The target is the ferrous iron transport protein A of Vampirovibrio, possibly a single domain of it, and the binder is a nanobody of 118 residues. The site poses a mixed chemical problem. Much of it is apolar strand and helix surface, which rewards close packing, but it is edged with acidic side chains and with exposed backbone that needs hydrogen-bonding partners. A binder has to satisfy all three. Structures and binding outcomes alike are computed here; no affinity has been measured to support them.

Target sequence: MQLLQADVGKTLFIRTIADPQAATAAIRLGISSGETVVLAAKVPGGPLVLQRGNVEIALGRDICKHIEVDAE

Starting nanobody sequence: EVQLQESGGGLVQAGGSLRLSCAASGSLPSDSVMGWYRQAPGKQREVVAVISSDGTANYVDSVKGRFTISRDNAKNTVYLQMNSLKPEDTAVYYCNVYKPYGVSIVEWGKGTLVTVSS

Computed backbone of the complex, before any changes:
């Protein structure tokens, strides 16, 4: 499923990040294929917030649109 | 590196008002978004309101009409005016800052407790 369609509070497994530039930006902060994250928040009209361990990462929708996940 | 400090929390009777402040120290990107989140006991942290650098604000429905977010870019400070407070507004309130595009670490404050008693 697309990340933008996921529900807040769900644990998500990152399947793919389809765009090379988006993948490069995300991997700097530990967001890559094979990682498990929690969708901590959807900001109205704004980014998604993912929790990875003890760190929360804001992903703009320009990045999120390239990400496919599986809900767990 | 940005550090965030909240203030203005406390105990208030239902129907009362509080004004929260959050000051950012360090360099803040000119396009930064600041926001207020809250976490009630036993619940997930939820967004309350966000405000972009141009002053555009967005609210969740449960606080619309009662809460007002504002920011002072010269002081790198965000405010939350909370009116008509209800017991269900009781939570630790956190401010944060992030970029609206790309990928960034969300910077969080340490939180300020707001308790609304009946």

Residues are numbered sequentially along each chain. In the starting model, the third binding loop (CDR3) of the nanobody does most of the work. Its V103 sits among the target's A25, A26, L29, L59 and I63, while I105 and V106 cover the neighboring strand surface. The backbones of G102, S104 and V106 hydrogen-bond to the target's G60, A58 and E56 respectively, and that of G102 also to D62. Framework residues Y37, V47 and W108 contact A41, P44 and E56, and R45 forms a salt bridge with E56. Each substitution below is made on the parent sequence, meaning the best design so far.

**Round 1: Y98→N + S104→K**

Both positions lie in CDR3. Y98 packs against the target's V43, P47 and A58, and S104 pairs backbone to backbone with A58. Probably, Y98→N + S104→K leaves the binder binding the target far less tightly, and the parent sequence stands. Neither new side chain can be placed with confidence. Asparagine lacks the aromatic ring that covers the apolar patch, and lysine brings bulk and charge, so either may contribute; the pair does not separate them.

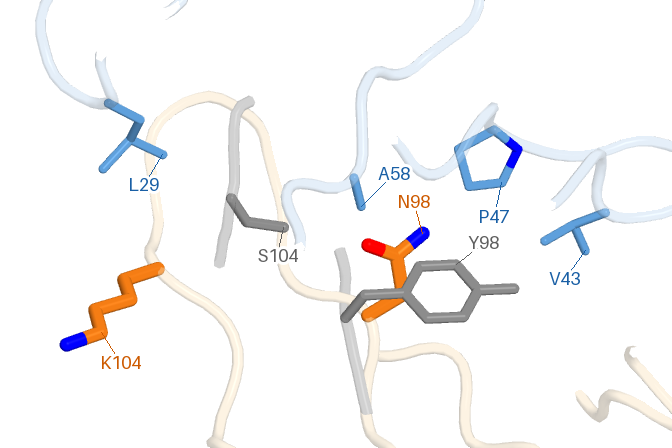
Y98→N + S104→K laid onto the earlier pose, with old side chains gray, new ones orange, and the target's L29, V43, P47 and A58 blue. Here and below, any dashes link polar atoms that lie close in one sampled model; only those that persist from model to model count as bonds in the text.

**Round 2: V50→E**

V50, in the second binding loop (CDR2), packs against the target's V43. The modeled complex suggests that V50→E, versus the parent sequence, does not appreciably change binding to the target, so the parent is kept. E50 still lies against V43. The preserved contact is in keeping with the flat result, and this position seems to tolerate a charge.

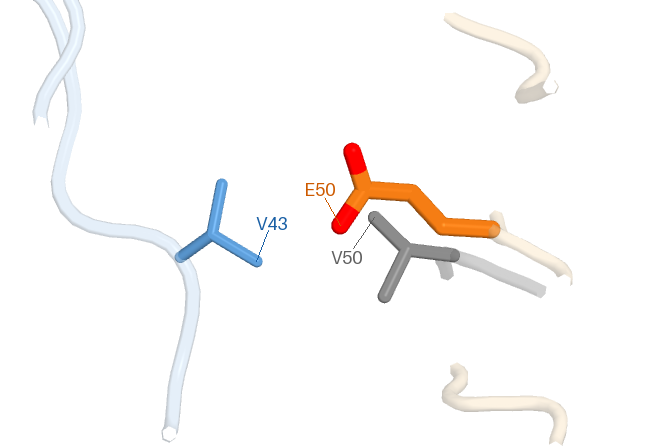
V50→E beside the target's V43.

**Round 3: Y101→F + S104→D**

Y101 in CDR3 packs against the target's D62, and S104 again contributes its backbone pairing with A58. With Y101→F + S104→D in place, the target is predicted to be engaged far worse than by the parent sequence, which is retained. The model gives no reliable position for either new residue. Phenylalanine removes only a hydroxyl, whereas aspartate adds a negative charge to a site that already holds acidic residues. That makes aspartate the likelier problem, but this round cannot prove it.

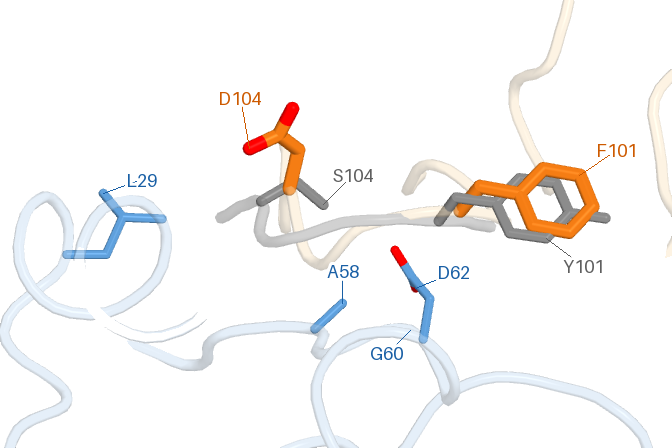
Y101→F + S104→D laid onto the earlier pose, with the target's L29, A58, G60 and D62.

**Round 4: Y98→K**

Here Y98, with its contacts to the target's V43, P47 and A58, is replaced alone. Y98→K is expected to weaken binding greatly, and the parent sequence is unchanged. The lysine has no dependable placement in the model. A likely reason is that a flexible, charged chain is a poor substitute for an aromatic ring over this largely apolar patch.

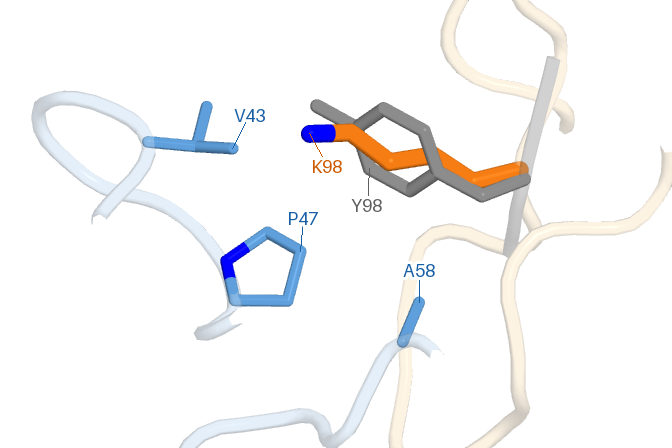
Y98→K laid onto the earlier pose, with the target's V43, P47 and A58.

**Round 5: Y98→H**

The same tyrosine, touching the target's V43, P47 and A58, now becomes histidine. Y98→H on the target: probable improvement, and a large one, so H98 enters the parent sequence. The new ring keeps P47 and A58 but gives up V43, while N58 in CDR2 gains a contact with the target's P44. Histidine is aromatic like tyrosine but smaller and more polar, which may let it cover the patch while the neighboring loop settles closer.

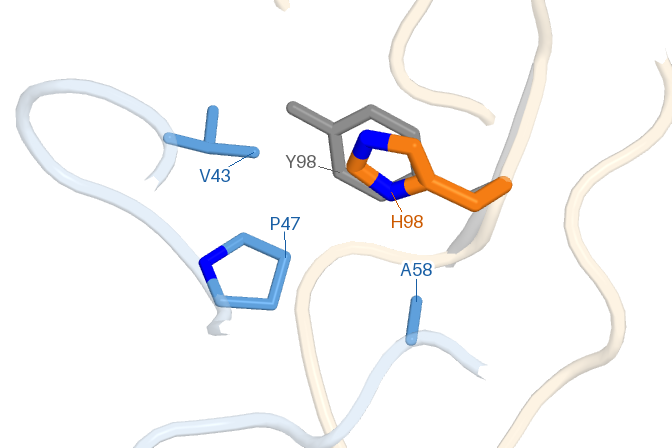
Y98→H with the target's V43, P47 and A58.

**Round 6: V103→I**

V103 is the CDR3 residue surrounded by the target's A25, A26, L29, L59 and I63. Probably, V103→I leaves the binder binding the target about as tightly as before, and the parent sequence, with V103 and H98, carries on. I103 keeps A25, A26, L29 and L59, exchanging I63 for I57. One apolar side chain replaces another of similar character, so a near-even result is unsurprising; the extra bulk brings no evident benefit.

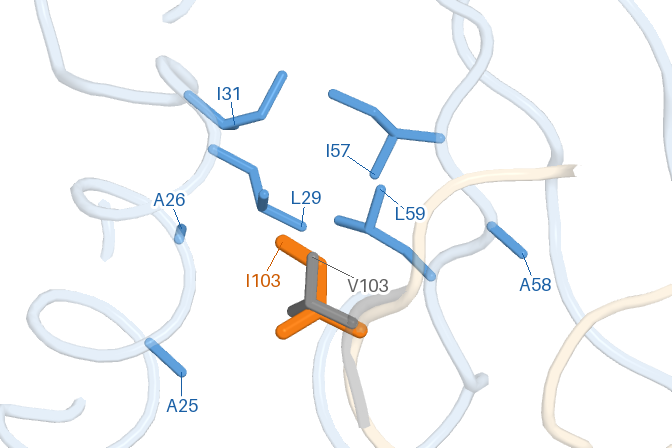
V103→I among the target's A25, A26, L29, I31, I57, A58 and L59.

**Round 7: D54→E + H98→Y**

D54, in CDR2, has no steady contact with the target; H98 packs against P47 and A58. The modeled complex suggests that D54→E + H98→Y, versus the parent sequence, greatly loosens binding to the target, so neither is adopted. E54 still finds no steady partner, and Y98 recovers V43 alongside P47 and A58. More contact therefore does not mean better predicted binding here. The result agrees with the preference for histidine seen in round 5, though the part played by E54 is not isolated.

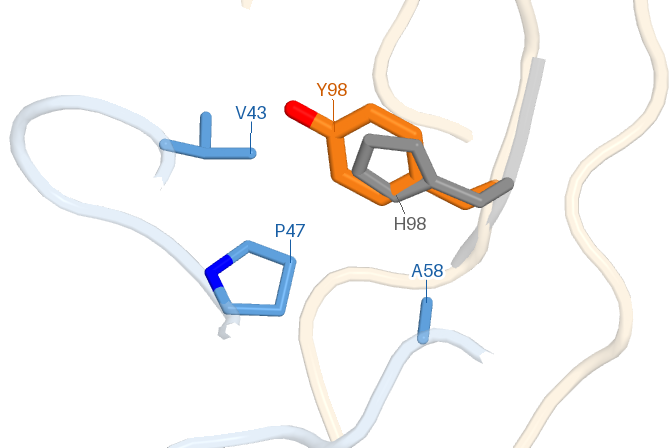
H98→Y, from the D54→E + H98→Y pair, with the target's V43, P47 and A58.

**Round 8: V106→P**

V106 in CDR3 packs against the target's V49, E56, I57 and A58, and its backbone hydrogen-bonds with that of E56. With V106→P in place, the target is predicted to be engaged far worse than by the parent sequence, which remains as it was. P106 touches only E56 and the backbone bond is gone. Contacts elsewhere disappear too: V47 leaves P44, and I105 leaves V55. Proline's rigid ring and its lack of a backbone N–H probably make it unsuited to this strand-like pairing.

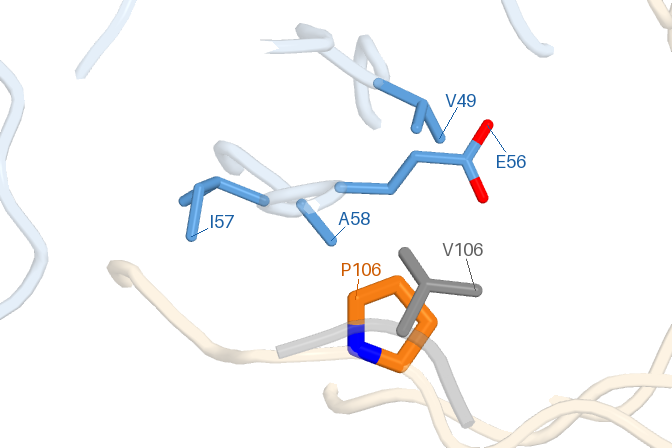
V106→P with the target's V49, E56, I57 and A58.

**Round 9: N58→K + V103→A**

N58 in CDR2 packs against the target's P44, and V103 fills its apolar pocket of A25, A26, L29, L59 and I63. N58→K + V103→A is expected to improve binding plainly, and both substitutions join the parent sequence. K58 reaches P44 and G45, while A103 is left with L29 alone. The longer lysine may offset the packing lost at 103, or the smaller alanine may relieve crowding; with both changed together, the gain cannot be assigned.

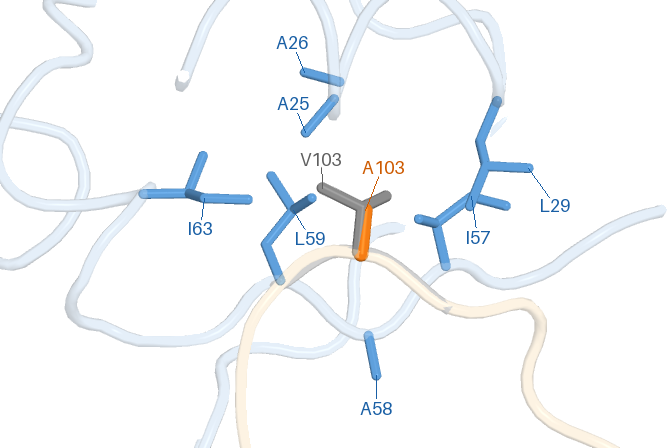
V103→A, from the N58→K + V103→A pair, with the target's A25, A26, L29, I57, A58, L59 and I63.

**Round 10: Y101→E + S104→V**

Y101 packs against the target's D62, and the backbone of S104 pairs with that of A58. Y101→E + S104→V on the target: probable impairment, and a severe one, so the parent sequence is kept. V104 preserves the backbone bond, and A103 even gains A25, but E101 now sits close to D62. Repulsion between two negative charges is the plainest candidate for the loss, although valine's own effect remains untested.

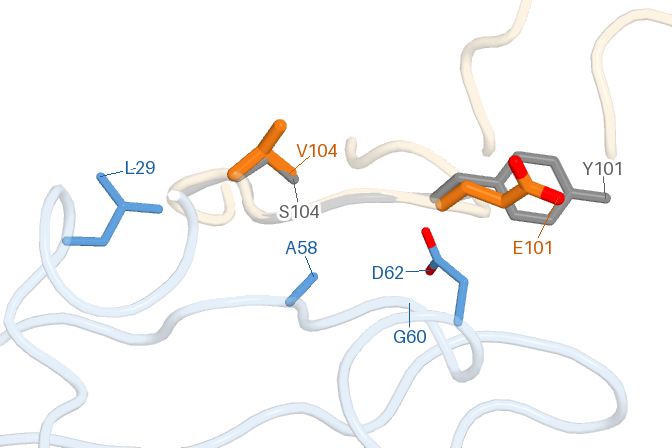
Y101→E + S104→V with the target's L29, A58, G60 and D62.

**Round 11: S104→D**

This round changes S104 alone, the residue whose backbone pairs with the target's A58. Probably, S104→D leaves the binder binding the target far less tightly, and the parent sequence stands. The aspartate has no trustworthy position in the model. A charged side chain appears to be poorly accommodated here, and the result shows that aspartate at 104 can cause a large predicted loss without any change at 101.

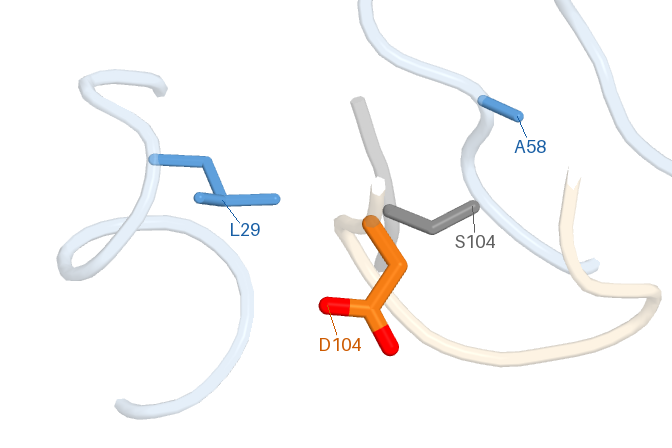
S104→D laid onto the earlier pose, with the target's L29 and A58.

**Round 12: P100→E**

P100 lies at the edge of the interface in CDR3, making only slight contact with the target's P47 and G60. The modeled complex suggests that P100→E, versus the parent sequence, plainly tightens binding to the target, and E100 is carried forward. The glutamate grazes G46 as well as P47 and G60. Such marginal contacts do not really explain the gain.

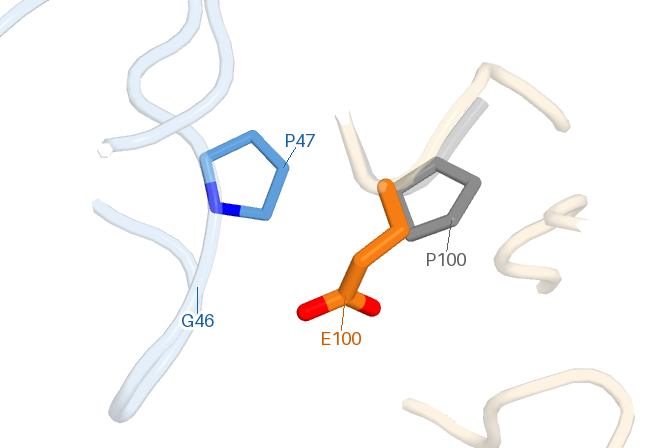
P100→E with the target's G46 and P47.

**Round 13: Y101→R**

Y101 packs against the target's D62. With Y101→R in place, the target is predicted to be engaged about as well as by the parent sequence, which keeps its tyrosine. R101 makes only light contact with G60 and D62. Arginine's positive charge is compatible with the acidic D62, which may compensate for the lost aromatic packing.

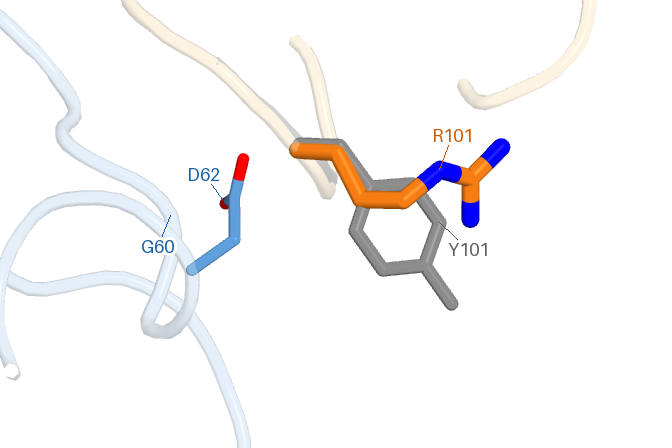
Y101→R with the target's G60 and D62.

**Round 14: S104→R**

S104 still supplies the backbone pairing with the target's A58. S104→R is expected to weaken binding severely, so serine stays in the parent sequence. The arginine cannot be modeled with confidence. Since this charge is opposite to that of aspartate, the sign alone is unlikely to be the issue; size and charge together may simply be hard to accommodate.

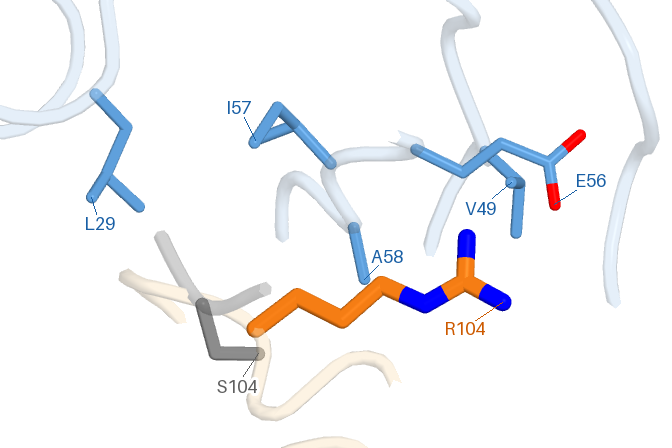
S104→R laid onto the earlier pose, with the target's L29, V49, E56, I57 and A58.

**Round 15: K58→H**

K58 in CDR2 packs against the target's P44. K58→H on the target: probable impairment, of clear but not extreme size, and the parent sequence retains its lysine. H58 also packs against P44, so the listed contact does not account for the difference. Lysine's greater length or its more dependable positive charge may matter.

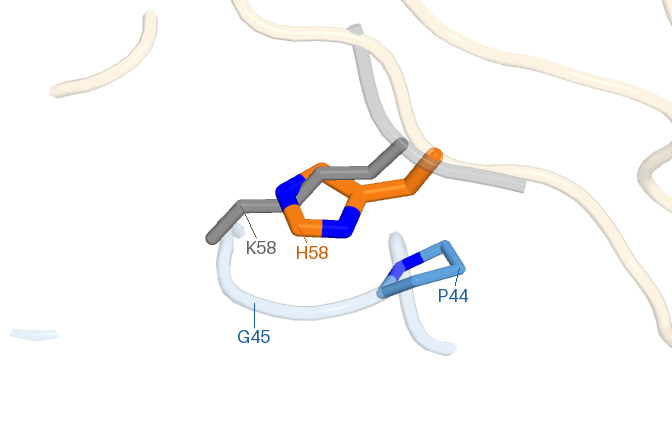
K58→H with the target's P44 and G45.

**Round 16: G102→S + I105→T**

The backbone of G102 hydrogen-bonds to the target's G60 and D62, and I105 packs against L29 and V55. Probably, G102→S + I105→T leaves the binder binding the target far less tightly, and the parent sequence is unchanged. S102 keeps both backbone bonds. T105 makes only faint contact with L29, V55, E56 and I57, and Y101 no longer packs against D62. Threonine's smaller, more polar side chain may weaken the packing, but a contribution from S102 cannot be excluded.

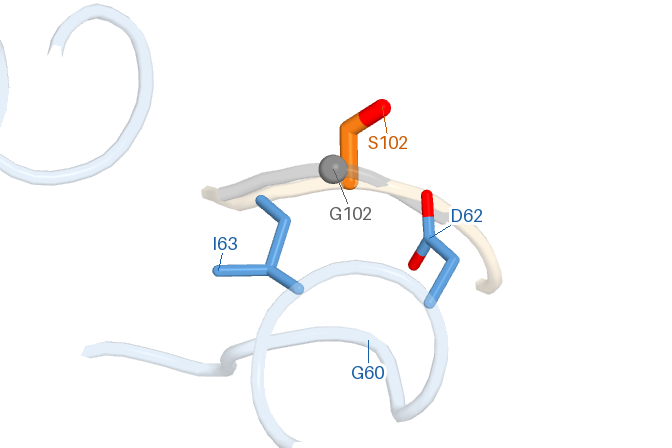
G102→S, from the G102→S + I105→T pair, with the target's G60, D62 and I63.

**Round 17: I105→R**

I105 again starts from its contacts with the target's L29 and V55. The modeled complex suggests that I105→R, versus the parent sequence, leaves binding to the target about the same, so isoleucine is retained. R105 loses L29 but still packs against V55. The long arginine chain probably preserves enough contact to make up for the lost apolar shape.

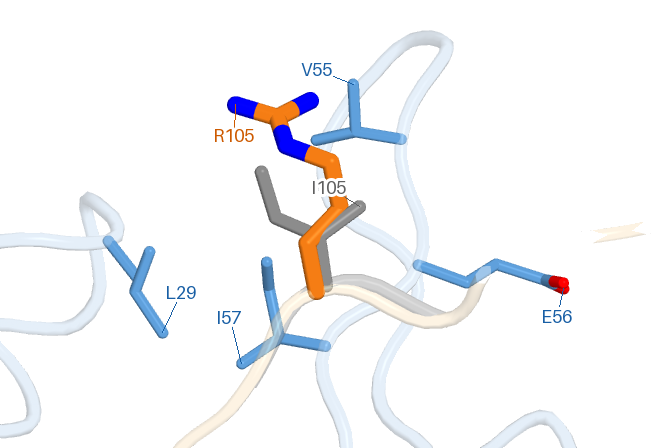
I105→R with the target's L29, V55, E56 and I57.

**What this target wants from a binder**

The best design is the parent sequence as it stands after round 12, carrying N58→K, Y98→H, P100→E and V103→A. It is predicted to bind far better than the starting nanobody.

Final nanobody sequence: EVQLQESGGGLVQAGGSLRLSCAASGSLPSDSVMGWYRQAPGKQREVVAVISSDGTAKYVDSVKGRFTISRDNAKNTVYLQMNSLKPEDTAVYYCNVHKEYGASIVEWGKGTLVTVSS

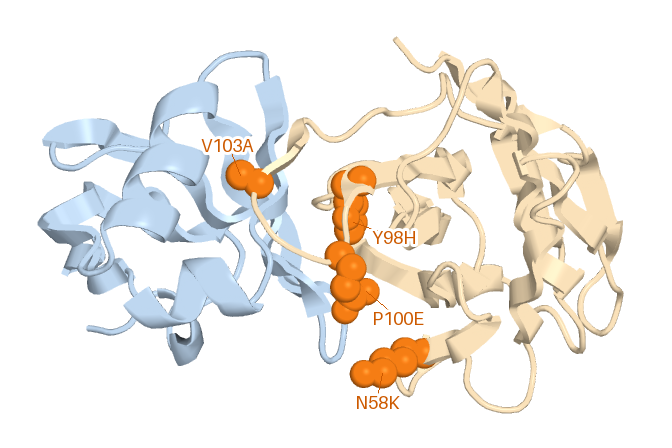
The whole final complex, with the target pale blue, the binder pale orange, and side chains that differ from the start as orange spheres.

The predictions favor a compact aromatic residue at binder position 98, over the target's P47 and A58. Histidine is preferred to tyrosine, and lysine fares badly; asparagine was only seen beside a second change. At 104, they favor small, uncharged serine, whose backbone pairs with A58. Aspartate and arginine each bring a large predicted loss there, while valine remains unresolved.

Position 106 needs a residue that can both pack and pair through its backbone with E56, as valine does and proline does not. Facing D62, position 101 accepts tyrosine or arginine; glutamate is best avoided, with the caution that it was tried only alongside V104. At 105, isoleucine and arginine are predicted to be equivalent, and threonine is doubtful.

Around P44, lysine at 58 is favored over histidine. Alanine at 103 is compatible with strong predicted binding, and enlarging valine to isoleucine there gains nothing, so filling that pocket more fully is no priority. Glutamate is favored at 100, for reasons the contacts leave open, and tolerated at 50. The broader lesson is to protect the backbone pairing of CDR3, keep charge away from 104, and not to take a longer list of contacts as proof of a better binder.